Editing a minibinder against a bacterial DUF4304 domain-containing protein

Target, a bacterial DUF4304 domain-containing protein: MQPRELCEKAWQEIASHFPDFKVTKKGQNLKKISKNKDLTFEILFQASRHNYSCSAEFSVHFSIHSKSMAKANINNGFIYGGELESLIDRGRIFRWFPLTGASYQHSVNEIIELLEKYILPICENFEDTKTNIQNILNGDAKSIDLFYYIYFLMEKIVLNNI

Starting binder: MSEEDERYMRRALQDAIEDYEWAKDIYESGNYDPEELESILEQQISLIDLAKHDLRRLNEGGDPIVEGLIEQFEEVEDKVRELLRRVQ

All structures and outcomes here are computed predictions, untested by experiment.

The first candidate is S46T in binder helix 2, where the serine grazes target L44. On a quick pass, S46T seems neutral for predicted binding. Threonine's extra methyl group allows closer contact with L44, apparently too little to matter. The starting design stays.

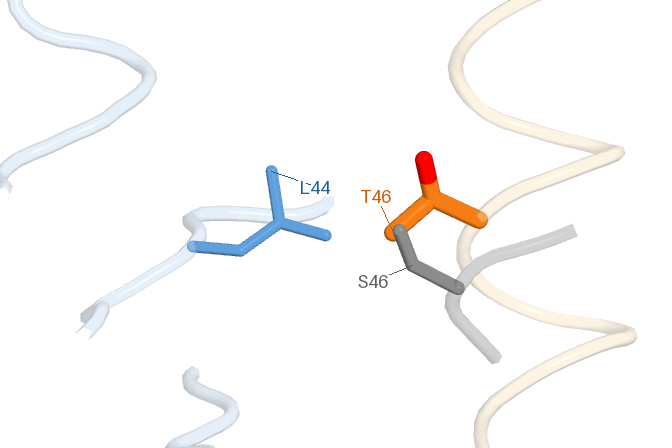
S46T beside target L44, with the old side chain gray, the new one orange and target residues blue. In every panel, a dashed line is a polar contact in that particular model; the discussion ignores those that don't recur across predictions.

Next is Y8W in helix 1, where the tyrosine rests against target R92 and F94. Y8W makes predicted binding much weaker. Tryptophan keeps both neighbors and adds target I93, but binder E4 loses contact with R92. The larger ring may disturb the fit around that arginine. Y8 stays.

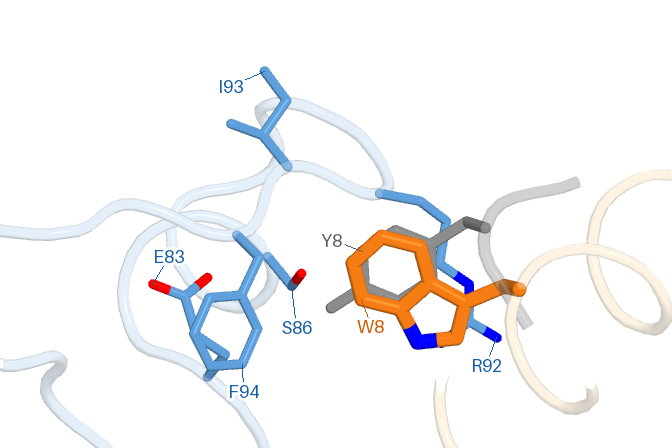
Y8W with target E83, S86, R92, I93 and F94.

D15N, Q43L and R57E come together. Binder D15, in helix 1, forms a salt bridge with target R49. In helix 2, Q43 hydrogen-bonds to target Q28 and touches Q46, while R57 lies against target D145. Swapping in these edits is expected to leave a far weaker binder. The pose shifts, breaking the bridge from binder E42 to target K25. N15 trades its salt bridge for hydrogen bonds to the target backbone, L43 loses the Q28 hydrogen bond, and E57 pairs with target R90 but sits near the negative D145. Poorer charge matching may contribute, though no edit is isolated. None is kept.

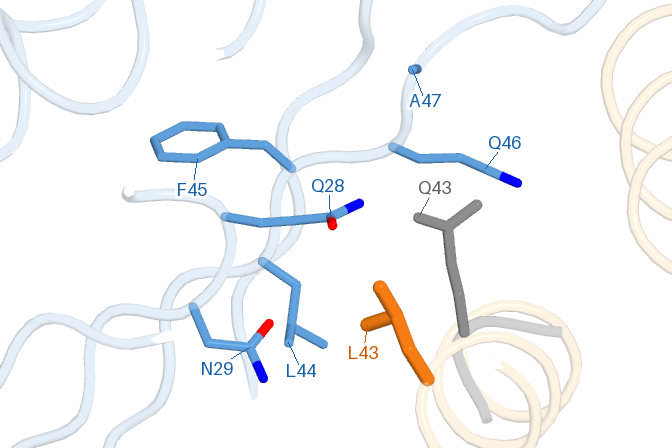
Q43L with target Q28, N29, L44, F45, Q46 and A47.

The next candidate combines D19N, D54E and R57E. Binder D19 (helix 1) and D54 (helix 2) form salt bridges with target R49 and R92 respectively, and R57 touches target D145. The combination compromises predicted affinity. E54 preserves its bridge, but N19 replaces its own with a hydrogen bond, and E57 again approaches D145. A lost charge pair and added repulsion are both plausible causes. The edits are dropped.

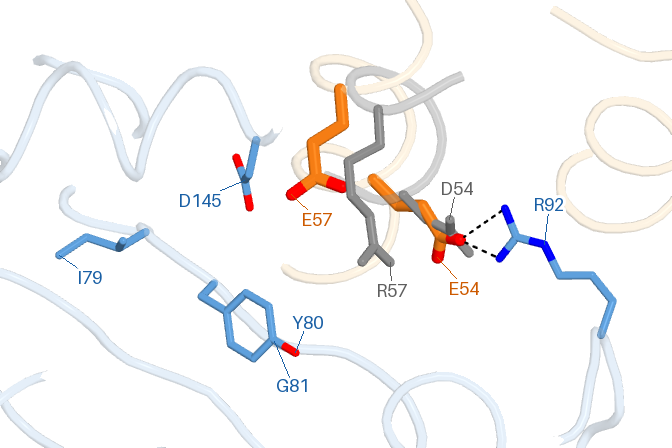
R57E and D54E with target I79, Y80, G81, R92 and D145.

L41A shortens a helix 2 residue with no stable target contact. At first look, it seems binding-neutral in the model. Alanine also stays clear of the target, which probably explains the tolerance, although hydrogen bonds appear elsewhere to target Q28 and N75. L41 stays.

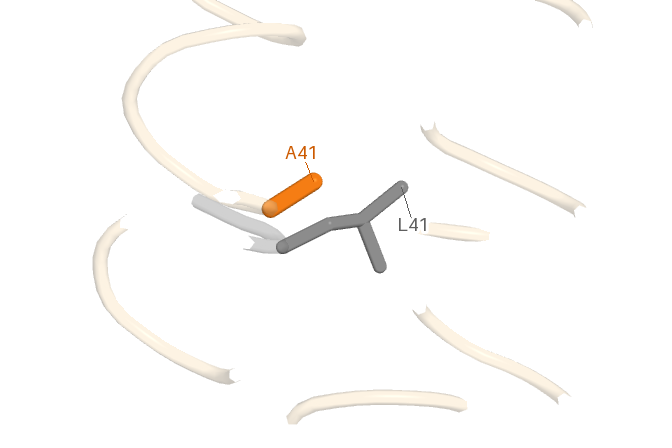
L41A, with no target residue near enough to draw.

Q43T and L50M both change helix 2. Binder Q43 contacts target Q28 and Q46, while L50 sits against target H61, F78, G81 and G82. The pair makes predicted binding stronger. T43 keeps the Q28 hydrogen bond and adds target L44, and M50 retains all its neighbors but G81. Binder E36 now meets target R4, and binder S39 and H53 hydrogen-bond to target Q28 and N75. A shorter residue at 43 and a flexible one at 50 may seat the helix better, but their contributions cannot be separated. This becomes the best design so far.

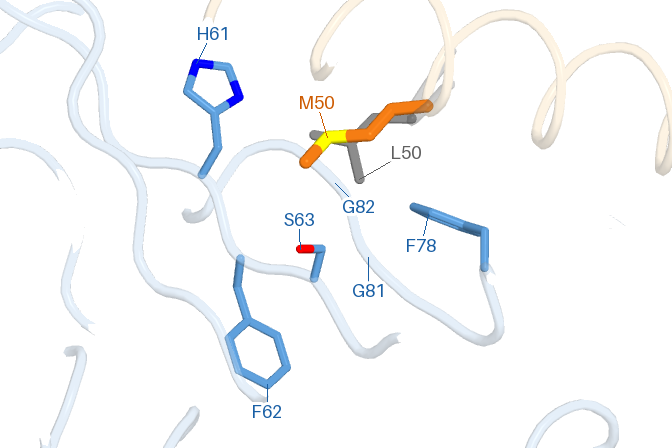
L50M with target H61, F62, S63, F78, G81 and G82.

D15Q replaces a helix 1 aspartate paired with target R49. Swapping it in is predicted to leave a weaker binder. The neutral glutamine only brushes target R49 and F94, so the missing salt bridge is the likely cost. D15 stays.

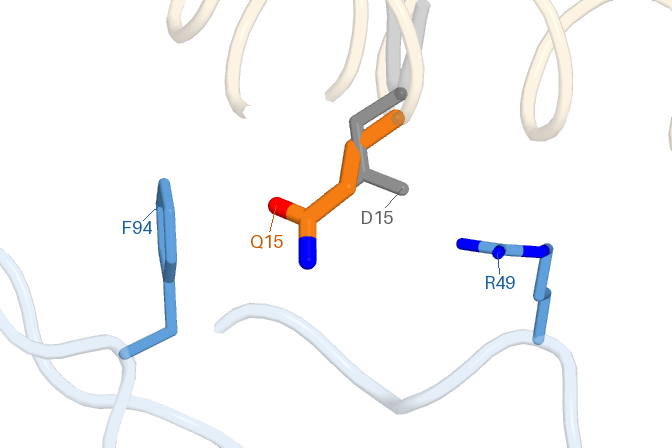
D15Q with target R49 and F94.

E36K reverses the charge of the helix 2 residue lying against target R4. The edit severely compromises computed affinity. Lysine finds no lasting contact, and binder H53 switches its hydrogen bond from target N75 to D145. A positive side chain probably suits the neighborhood of R4 poorly. E36 stays.

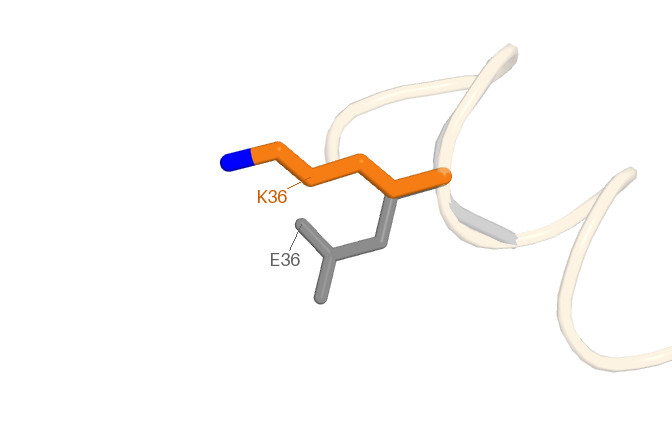
E36K, with the old binder laid onto the new pose and no target residue close enough to draw.

Y8W, D19K and D54Q follow as a set. Binder Y8 touches target R92, while binder D19 and D54 bridge to target R49 and R92. On a quick pass, the set seems to hurt predicted binding badly. The binder cannot be placed reliably, so its new contacts are unknown. Removing two acidic partners of arginines could add to the penalty seen with Y8W alone. All three are dropped.

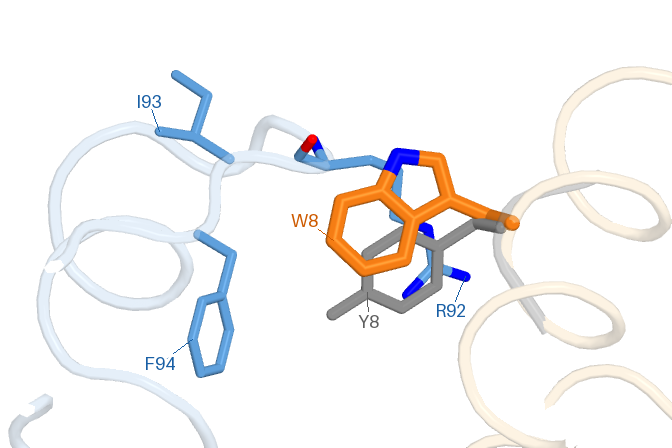
Y8W with target R92, I93 and F94, the variant laid onto the earlier design's pose.

E42F puts an aromatic ring where helix 2 forms a salt bridge with target K25. It makes modelled binding much weaker. Phenylalanine finds no steady partner and the pose shifts. Binder R11 and S39 gain contacts, but binder D5 and Y8 lose target R92, and E36 loses target R4. The bridge to K25 may help hold the whole binder in position. E42 stays.

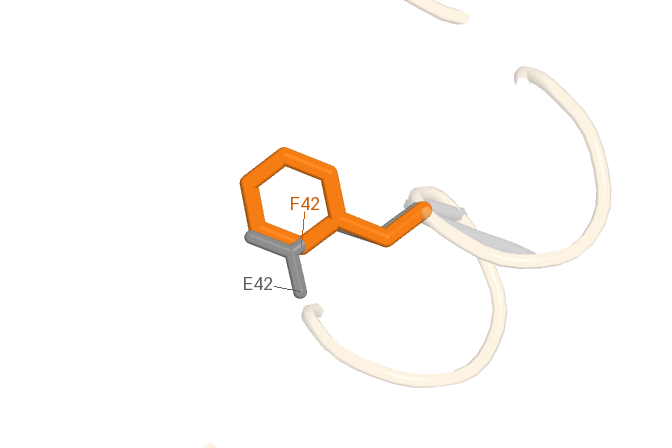
E42F, with the old binder laid onto the new pose and no target residue within drawing range.

T43L and M50W enlarge two helix 2 residues. T43 hydrogen-bonds to target Q28 and touches L44 and Q46, while M50 lies against target H61, F78 and G82. Swapping in both is expected to leave a far weaker binder. W50 reaches target L44 and S63 but leaves G82, and Q28 loses its hydrogen bonds from binder positions 39 and 43. Excess bulk at either edited site may keep the helix from settling. Neither edit is kept.

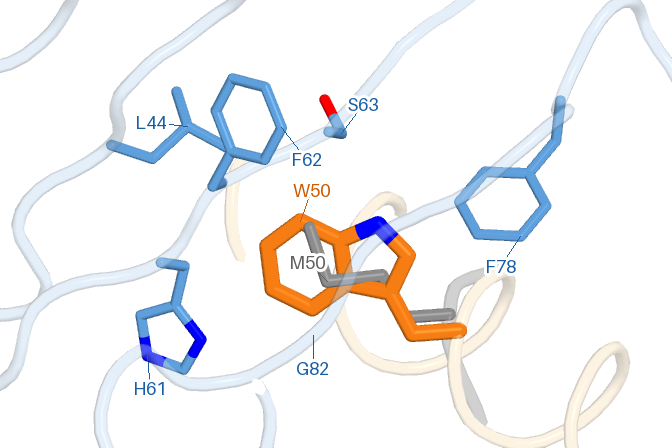
M50W with target L44, H61, F62, S63, F78 and G82.

The next candidate carries L47I, V66A and Q72R. Binder L47, in helix 2, contacts target Q46 and H61; V66 and Q72, in helix 3, have no stable target contacts. The combination boosts predicted affinity. I47 keeps the same partners, A66 and R72 remain off the interface, and binder A12 gains contact with target F94. A subtle repacking is possible, but the contacts do not clearly explain the gain. All three edits enter the best design so far.

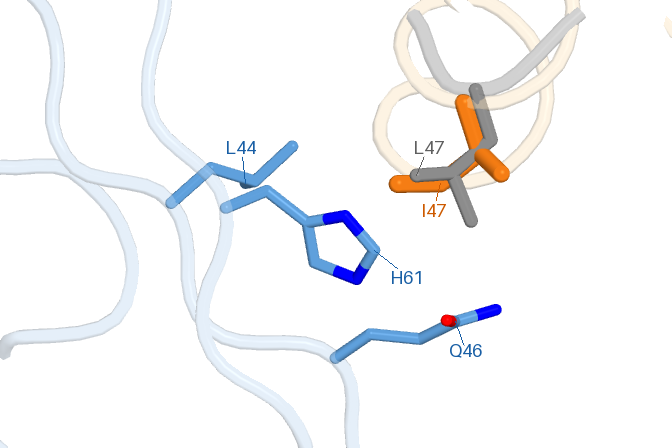
L47I with target L44, Q46 and H61.

H53N and R56N alter helix 2 where H53 leans on target F78 and R56 skims target N75. At first look, the pair seems neutral for predicted binding. Both asparagines hydrogen-bond to N75, and N53 still touches F78. These bonds may merely replace bonds to water. The edits are not kept.

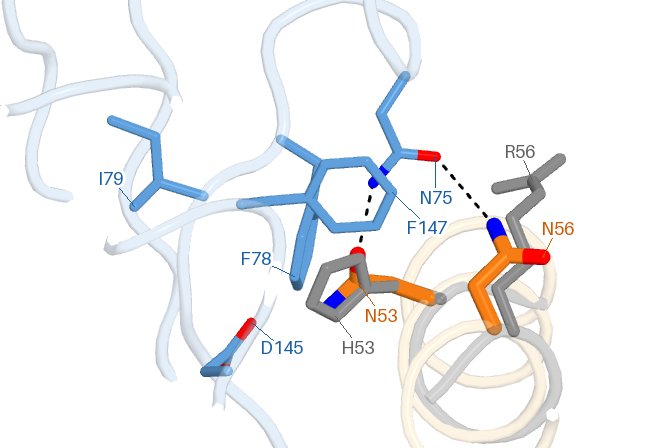
H53N and R56N with target N75, F78, I79, D145 and F147.

S39A removes a hydroxyl from a helix 2 residue in light contact with target R4, K25 and Q28. It makes predicted binding essentially no different. Alanine brushes the same residues, suggesting that the hydroxyl contributes little here. S39 stays.

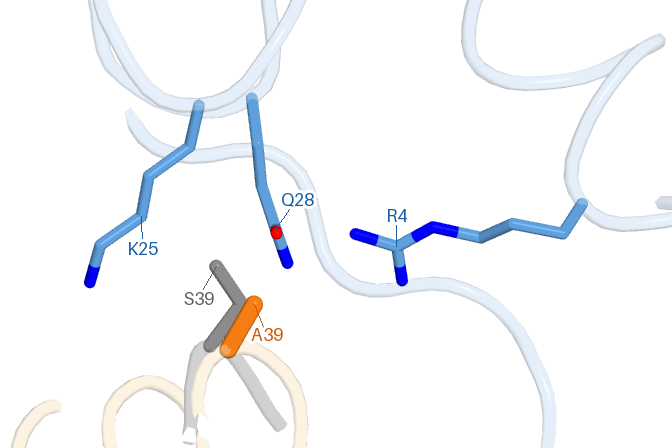
S39A with target R4, K25 and Q28.

H53N now comes alone, replacing the histidine against target F78. Swapping it in is predicted to leave about as good a binder. Asparagine again keeps F78 and hydrogen-bonds to target N75, so either side chain appears adequate. H53 stays.

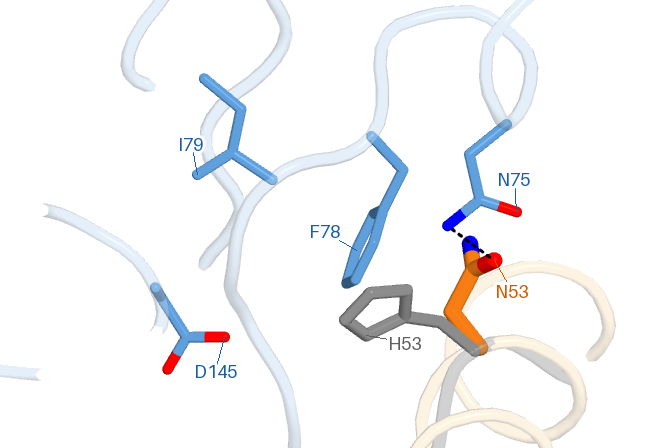
H53N with target N75, F78, I79 and D145.

T43A trims the helix 2 threonine that hydrogen-bonds to target Q28 and contacts L44 and Q46. The edit boosts predicted affinity. Alanine only grazes Q28 and L44, but nearby binder residues gain: S39 meets target K25 and forms a backbone hydrogen bond with Q28, and I47 reaches L44. The smaller side chain probably lets the helix settle closer. A43 joins the best design so far.

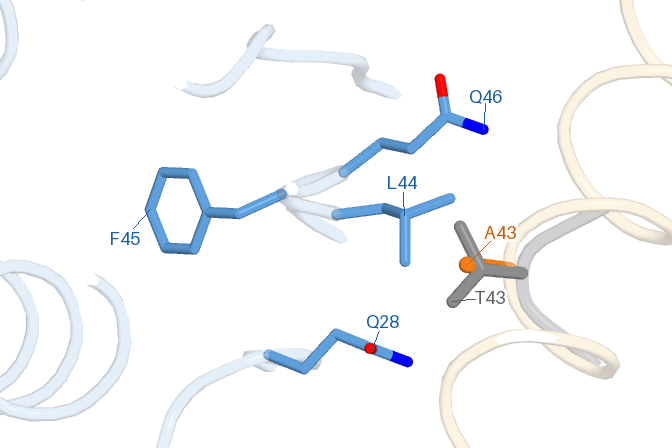
T43A with target Q28, L44, F45 and Q46.

A43L and R57E are tried together. Binder A43 lightly touches target Q28 and L44, and R57 now forms a salt bridge with target D145. On a quick pass, the pair seems to hurt predicted binding greatly. L43 presses against target L44 and Q46, while the S39 backbone bond and the I47 contact with L44 disappear. E57 puts a like charge beside D145. Crowding and repulsion may both contribute, and neither edit is kept.

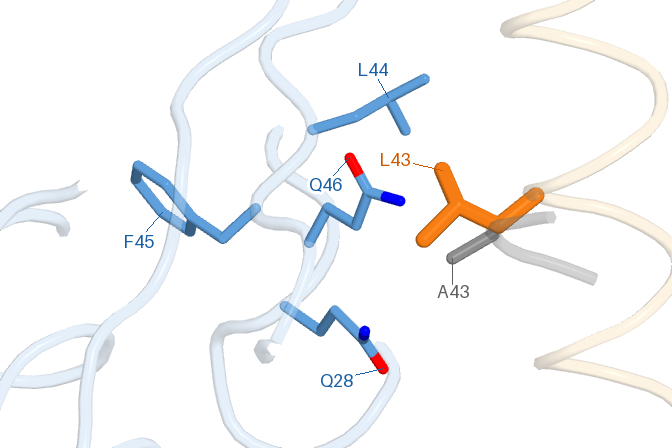
A43L with target Q28, L44, F45 and Q46.

The best design overall carries Q43A, L47I, L50M, V66A and Q72R relative to the start. It is predicted to bind far better than the starting design, with a confidently modelled interface.

Final binder: MSEEDERYMRRALQDAIEDYEWAKDIYESGNYDPEELESILEAQISIIDMAKHDLRRLNEGGDPIAEGLIERFEEVEDKVRELLRRVQ

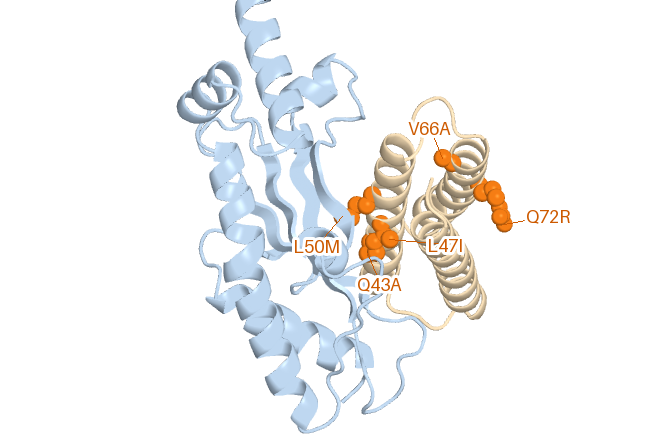
The final complex, with the target pale blue, the binder pale orange and side chains that differ from the start as orange spheres.

The predictions favor a binder that meets this target's basic residues with acidic side chains: D15, E18 and D19 at target R49, D5 and D54 at target R92, E42 at target K25, and E36 near target R4. Single edits support this at positions 15, 36 and 42. Opposite target D145, the binder's positive R57 appears preferable, since every candidate with glutamate there fares worse, although always alongside other edits.

Where helix 2 crosses the target's strands, the predictions favor a small residue at 43, with alanine the best tried, and medium-sized hydrophobic residues at 47 and 50 against target L44, H61 and F78. In helix 1, they prefer tyrosine to tryptophan at position 8, beside target R92 and F94. Binder positions 39, 41, 46, 53 and 56 tolerate the edits tried, and extra hydrogen bonds to target N75 bring no clear predicted gain. The changes to avoid are removing or reversing the matched charges and, less certainly because neither is tested alone, leucine at 43 or tryptophan at 50.